Client: The target is the zinc-finger binding domain-containing protein of an IS66 transposase from an unclassified Pseudovibrio, possibly just one domain of it: MENRPVTLADLKELDAPVRAHCNNCQNADYVSTEGMPEDTIVIYIARKLRCSRCGSKDVTSRPCYQHMVPQHPQETSQR

My starting nanobody is: QVQLQESGGGLVQAGGSLRLSCAASGGISSEYIMGWFRQAPGKEREFVAASRLSDGITYYADSVRGRFTISRDNAKNTVYLEMNSLKPEDTAVYYCAARRSPEGTIYYEDDYDFWGQGTQVTVSS

A model of the two together, with the target as the first chain:
């Protein structure tokens, strides 16, 4: 069974946000996908991102599936 | 409103050097990031370099790292781009851009609020 990349269309069905993580300094945050095409591949969003804390481009982006995630909380998951 | 004025573009031979300047007015402060983007004909605009004005941290695209240096003069609200070892593929219109520095966030690197009119850099072989 072949996996295909998750898109924003897939996340909109689940009302799931995108979360980004900086691999250099461990900063993490949700990022807005408003206005982006529905066929946008979630893991490639990181190519457009930069960490504001350390300036690194070594960022990953992933869907956040933890139950019906509420509207964009400003919480880090570092604990 | 923040206004940005670029200068220093021109024609230069491959292997040469050029210095771009961008002066900001209209309410720029140390809470801003200022930087450079470039766009070659038929291509998407791409990030080149940026400096956070509060602490001087610098960011570079991989394609220019080691050849370009961004610096700042906070007293003049100006950033400079020293471009060395220029290649024909560096030919583009270079745009100065500014945005407020986001606090503790991960942000879209091309999401800048203020843009200059651009200055042409042409590198001939």
């Amino acid at each position: 069974m072949e996996n295909r990349p998750v898109t924003l269309a897939d996340l909109k069905e689940l009302d799931a946000p995108v979360r980004a993580h900086c691999n250099n300094c461990q900063n993490a945050d949700y990022v807005s996908t408003e206005g982006m095409p529905e066929d946008t591949i979630v893991i490639y969003i990181a190519r457009k991102l930069r960490c504001s804390r350390c300036g690194s481009k070594d960022v990953t982006s992933r869907p956040c599936y933890q139950h019906m995630v509420p509207q964009h909380p400003q919480e880090t998951s570092q604990r | 409103q923040v206004q940005l004025q670029e200068s220093g573009g021109g024609l230069v031979q491959a292997g040469g050097s050029l210095r771009l300047s961008c002066a900001a007015s209209g309410g720029i402060s140390s809470e801003y990031i200022m930087g450079w983007f470039r766009q070659a004909p038929g291509k998407e605009r791409e990030f080149v370099a940026a400096s956070r004005l509060s602490d001087g941290i610098t960011y570079y695209a991989d394609s220019v790292r080691g050849r370009f240096t961004i610096s700042r003069d906070n007293a003049k609200n100006t950033v400079y781009l020293e471009m060395n070892s220029l290649k024909p593929e560096d030919t583009a219109v270079y745009y100065c851009a500014a945005r407020r520095s986001p606090e503790g966030t991960i942000y879209y690197e091309d999401d800048y609020d203020f843009w200059g009119q651009g200055t042409q850099v042409t590198v001939s072989s």

Where do they meet?

Consultant: Mainly along the target's K48 to S52, a stretch flanked by the strand residues A20 and N27 to D29 and the loop from R53 to K57. The nanobody contributes mostly CDR3, with some CDR2. Numbering is sequential along each chain. Every structure and outcome here is computed, and none is measured.

Client: The starting design is our reference, and mutations always name nanobody residues. The first trial is Y59L+Y107D. Y59 in CDR2 rests against target R50 and G55. Y107 in CDR3 pairs backbones with target R50 and lies along R50 to S52.

Consultant: It is predicted to bind far worse, with no reliable placement on the target. Losing two aromatic surfaces probably hurts, but their shares cannot be separated.

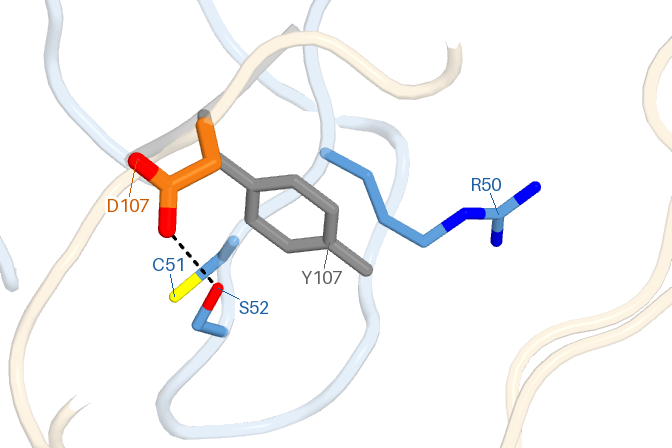
Y107D beside target R50, C51 and S52, with the old side chain gray, the new one orange and target residues blue. Each close-up shows one of several predicted models, with close polar atoms joined by dashes; the text counts only contacts that most of the models share.

Client: What about Y107L+Y108E? Besides Y107, this changes Y108, which touches target V31, M36, I45, K48 and L49 and hydrogen-bonds to the S32 backbone.

Consultant: The pair ranks far worse, and its pose is uncertain. A charged glutamate plausibly suits that largely hydrophobic patch poorly, though the leucine may contribute.

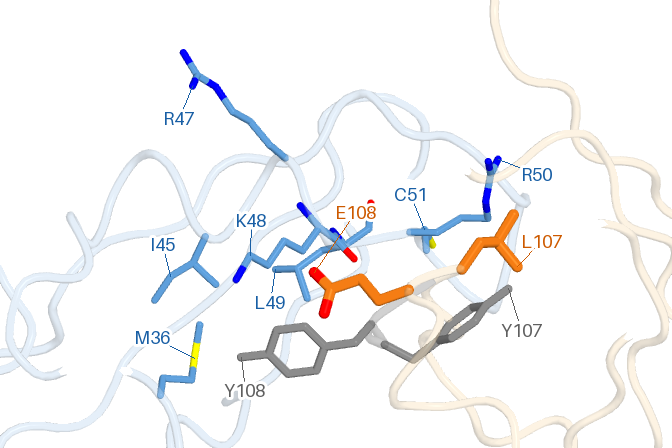
Y107L+Y108E overlaid on the earlier pose, near target M36, I45 and K48 to C51.

Client: And E103K+T105I in CDR3? E103 grazes target S52, while T105 makes backbone hydrogen bonds with target N27 and S52.

Consultant: It ranks about the same, so the reference stays. K103 finds no lasting partner. I105 keeps the S52 bonds, gains one to target D29 and leans on N27, D29 and R53. The gains and losses may simply cancel.

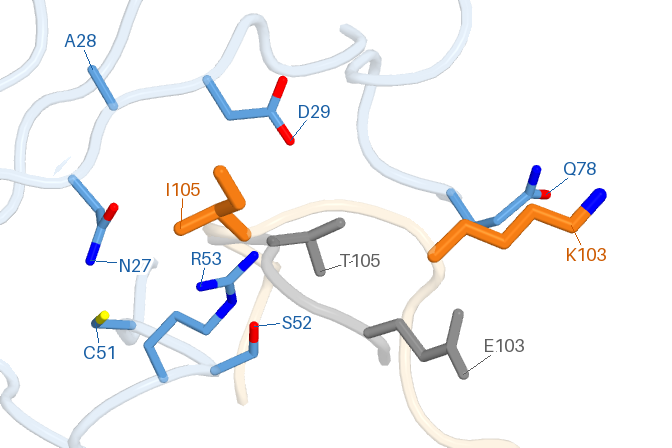
E103K+T105I near target N27, D29, S52 and R53.

Client: Next is G104N. This CDR3 glycine only brushes target N27, D29 and S52.

Consultant: That is predicted to bind better and becomes the reference. N104 forms a backbone hydrogen bond to target S52. Nearby, nanobody T105 gains a hydrogen bond to target D29, and I106 reaches target C22. Asparagine may settle the loop into a better-fitting shape.

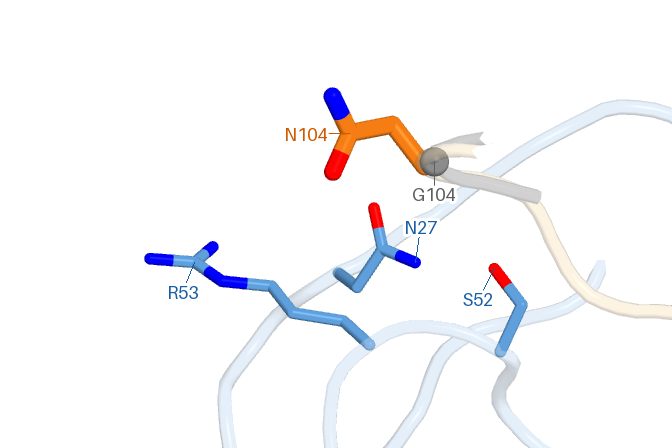
G104N with target N27, S52 and R53.

Client: How does I57F+E103Q fare? I57 in CDR2 has no consistent contact, and E103 just skims target S52.

Consultant: It ranks better, and both mutations enter the reference. F57 lightly touches target C54, and Q103 still only skims S52. Such faint contacts explain little, and neither mutation can take the credit alone.

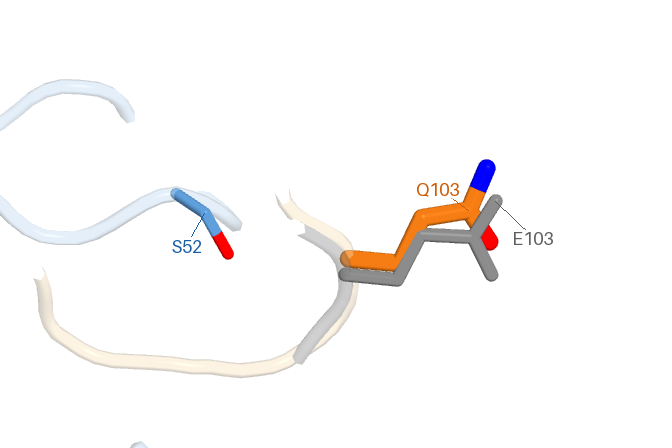
E103Q next to target S52.

Client: Then E109Y? E109 in CDR3 forms salt bridges with target R50 and K57 and pairs backbones with K48.

Consultant: The prediction is far worse binding. Y109 keeps the backbone bond and lies against target K48 and R50, but both salt bridges vanish. Packing apparently cannot replace a negative charge between two basic residues.

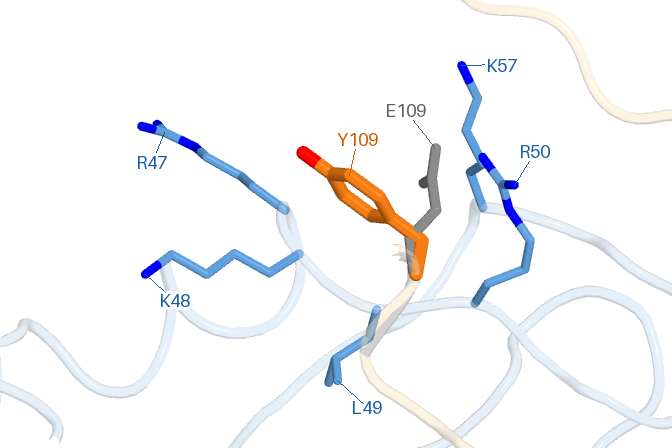
E109Y among target K48, R50 and K57.

Client: Consider Y107R+Y108V. The first tyrosine lies along target R50 to S52, and the second covers V31, I45, K48 and L49.

Consultant: This ranks far worse, without a dependable pose. Arginine could be repelled by target R50, and valine is probably too short to cover the patch. Either could be responsible.

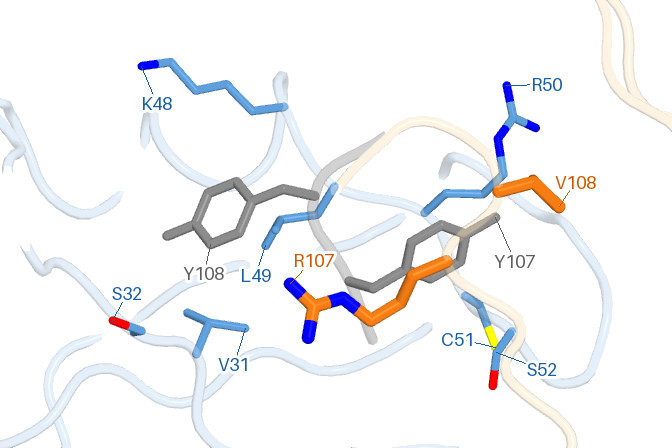
Y107R+Y108V overlaid on the earlier pose, by target V31, S32 and K48 to S52.

Client: What of F57I+T105G? F57 grazes target C54, and T105 hydrogen-bonds with target N27, D29 and S52.

Consultant: It is predicted to bind worse. I57 rests on C54, and G105 keeps only the S52 bonds. Nanobody N104 also loses its bond to S52. Glycine may loosen the loop, although the reversion at 57 could matter too.

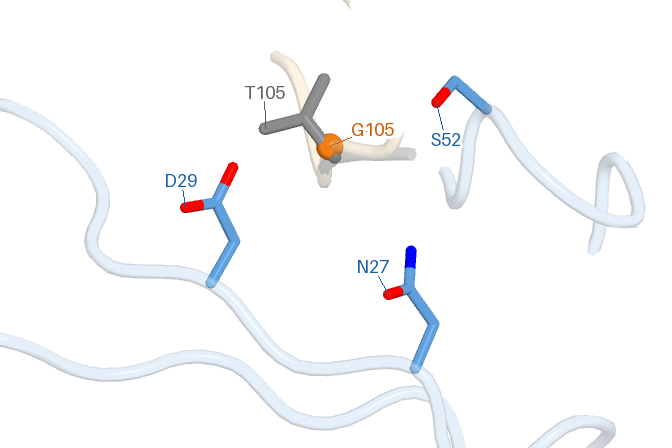
T105G near target N27, D29 and S52.

Client: And F57I+T105I, replacing the same light touch and the same hydrogen-bonding threonine?

Consultant: That one ranks far worse. I57 only brushes target R53. I105 makes the contacts it made before, but lacks threonine's hydroxyl for D29, and nanobody I106 slips off target H21 and V59. T105I cost nothing overall alongside E103K, so its effect may depend on its neighbors. The contacts do not explain so large a drop.

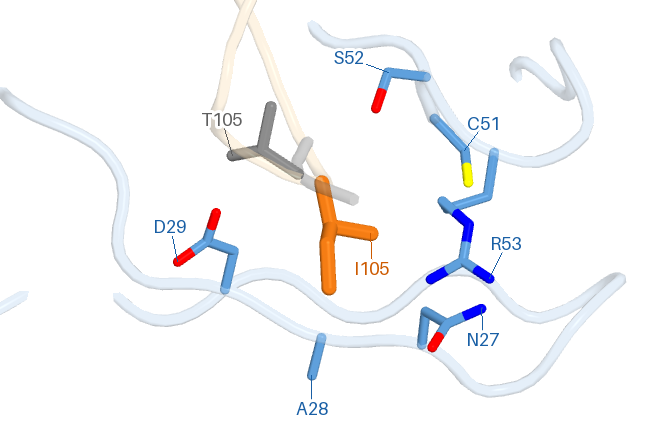
T105I with target N27, D29, S52 and R53.

Client: Now Y59E+I106W. Y59 leans on target R50, and I106 in CDR3 nestles among target A20, H21, C22, A28, L49 and V59.

Consultant: Binding is predicted to be far worse, and no clear pose emerges. Tryptophan may be too bulky for that pocket, but the aromatic ring at 59 is lost as well.

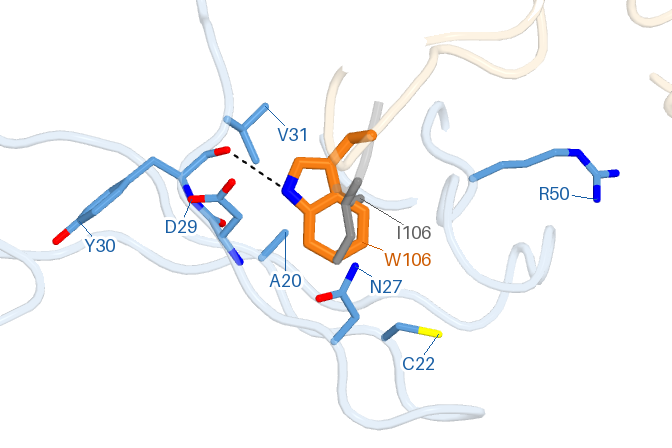
I106W near target A20, C22, D29, V31 and R50.

Client: What does E109K do, at the glutamate that bridges target R50 and K57?

Consultant: It ranks far worse and has no trustworthy placement. Lysine puts a positive charge beside two others. Together with E109Y, this suggests that the acid itself matters.

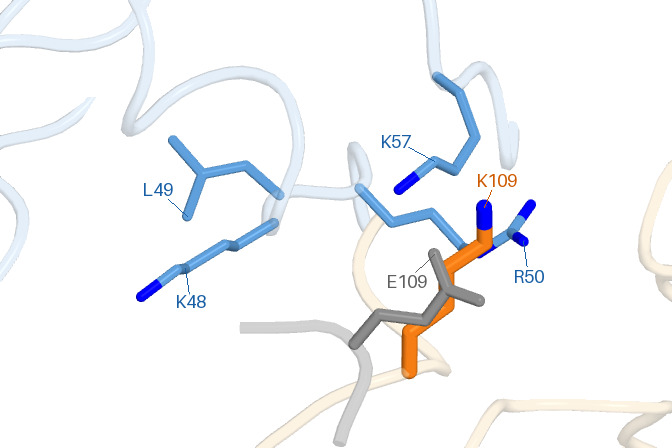
E109K overlaid on the earlier pose, near target K48, R50 and K57.

Client: How about Y59R+P102V? Y59 contacts target R50, and P102 in CDR3 sits against target S52.

Consultant: They are predicted to bind far worse, with the pose unresolved. Arginine may repel target R50, while removing proline may relax the CDR3 turn.

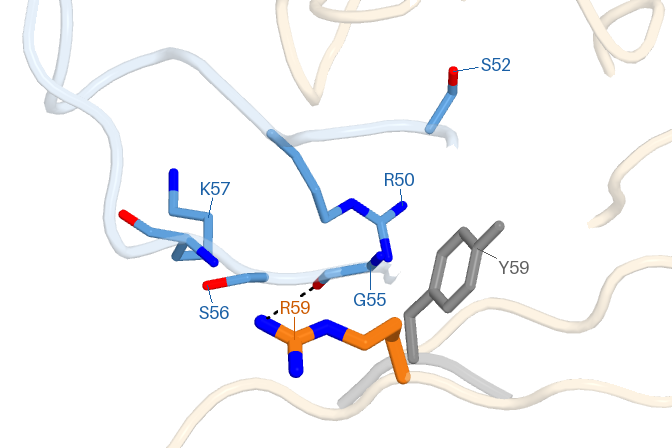
Y59R near target R50, S52, G55 and K57.

Client: And Y59R+T105L, altering that R50 contact and the threonine bonded to target N27, D29 and S52?

Consultant: This also ranks far worse, with no convincing pose. Y59R is the common factor and so a suspect, but leucine also removes the hydroxyl that bonds to D29.

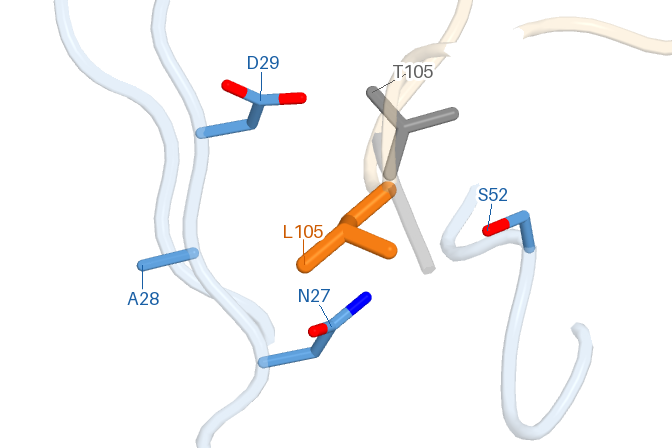
T105L beside target N27, A28, D29 and S52.

Client: Take F57D+P102V. The phenylalanine skims target C54, and the proline rests on target S52.

Consultant: Its predicted binding is far worse. D57 has no steady partner, V102 makes a backbone hydrogen bond to S52, and nanobody Y59 loses target R50. Proline's rigidity may matter more than that added bond, though P102V never appears alone.

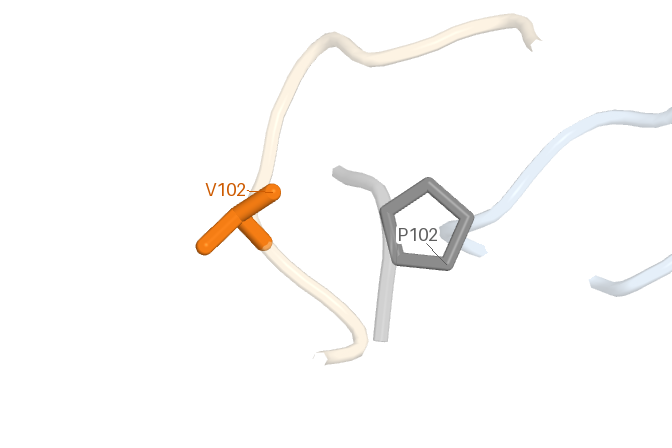
P102V, with the earlier nanobody overlaid on the new pose and no target residue close enough to draw.

Client: What happens with I106D+Y107S? I106 fills the pocket around target A20 and L49, and Y107 runs along R50 to S52.

Consultant: The design ranks far worse and cannot be placed with confidence. Burying a charge in a hydrophobic pocket is probably costly, and serine offers little of the ring's surface.

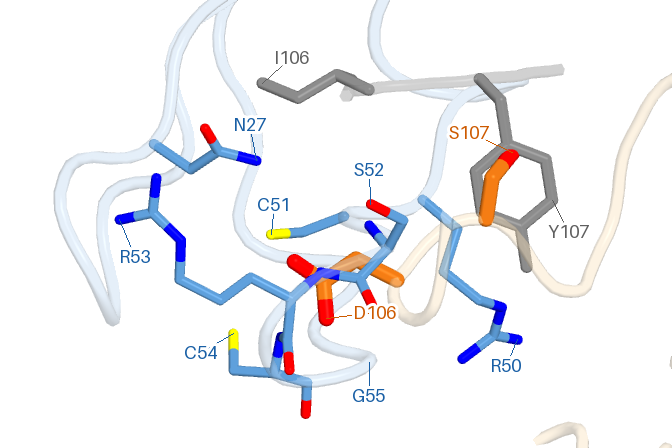
I106D+Y107S overlaid on the earlier pose, near target N27 and R50 to G55.

Client: And N104H, where the asparagine has a backbone hydrogen bond to target S52?

Consultant: It is predicted to bind worse. H104 instead touches target D29 and hydrogen-bonds to it. The bond from 104 to S52 goes, as does nanobody P102's contact there, although R52 and Y59 in CDR2 gain bonds to that serine. The larger ring may shift the loop unfavorably.

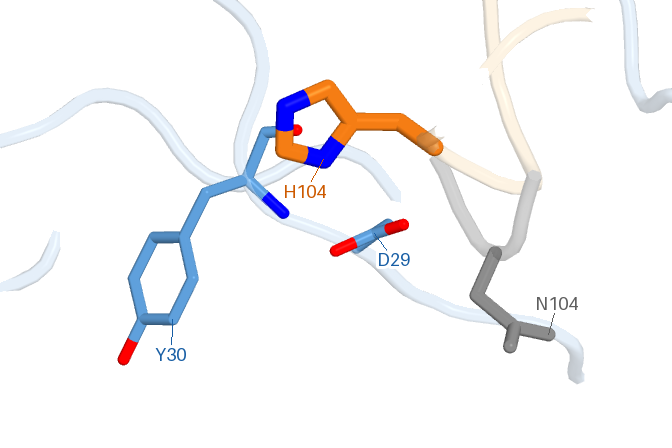
N104H by target D29 and Y30, with the earlier nanobody overlaid on the new pose.

Client: What about Y107F? The tyrosine pairs backbones with target R50 and covers R50, C51 and S52.

Consultant: It ranks better and becomes the reference. F107 preserves all those contacts, while nanobody R52 gains a bond to the target's S52 backbone and F57 reaches target G55. The ring seems to be the useful part, and dropping the hydroxyl may spare the cost of burying a polar group.

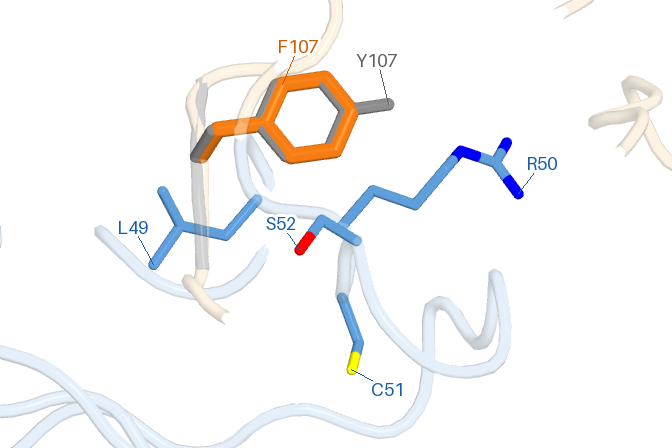
Y107F alongside target L49 to S52.

Client: And I106V? The isoleucine touches target A20, C22, A28, L49 and V59.

Consultant: That is predicted to bind worse. V106 keeps only A20, and nanobody T105 loses its bonds to target N27 and D29. Despite a few new contacts elsewhere, being one carbon shorter seems to leave the pocket underfilled.

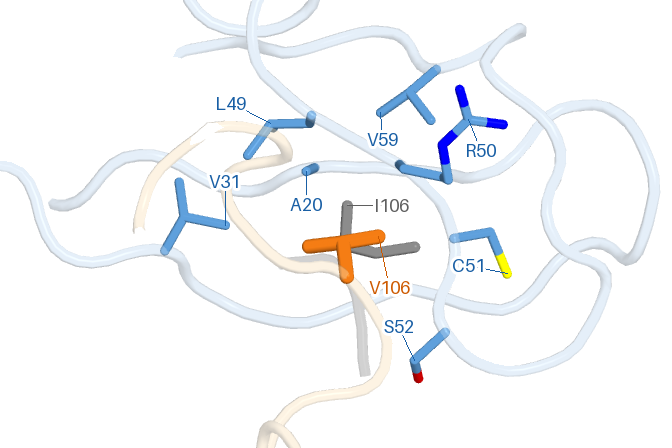
I106V near target A20, V31, L49 and V59.

Client: Which design is best overall?

Consultant: The one carrying I57F+E103Q+G104N+Y107F: QVQLQESGGGLVQAGGSLRLSCAASGGISSEYIMGWFRQAPGKEREFVAASRLSDGFTYYADSVRGRFTISRDNAKNTVYLEMNSLKPEDTAVYYCAARRSPQNTIFYEDDYDFWGQGTQVTVSS

It ranks far better than the start, though its predicted interface is only moderately confident.

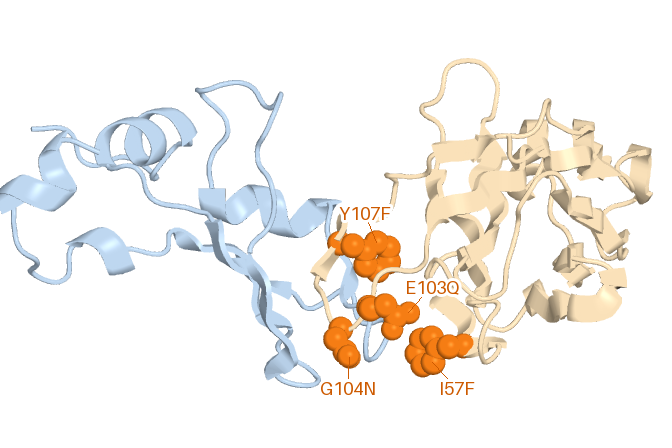
The final complex, with the target pale blue, the nanobody pale orange and the changed side chains as orange spheres.

Client: So what does this target want from a binder?

Consultant: The predictions favor a CDR3 that pairs its backbone with target K48, R50 and S52 through nanobody positions 109, 107 and 105. The clearest preferences come from single mutations: glutamate at 109 for target R50 and K57, isoleucine over valine in the pocket at 106, phenylalanine over tyrosine at 107, and asparagine over glycine or histidine at 104.

Paired mutations give weaker support for tyrosine at 108 on the hydrophobic patch, tyrosine at 59 against target R50, proline at 102, and threonine at 105 near target D29. Phenylalanine at 57 and glutamine at 103 are favored as a pair.

The predictions argue against losing the acid at 109, putting charge or a poorly sized side chain at 106, and stripping the rings from 59, 107 or 108. Positive charge near target R50 also looks unfavorable, and the nanobody's framework R65 already sits close to it.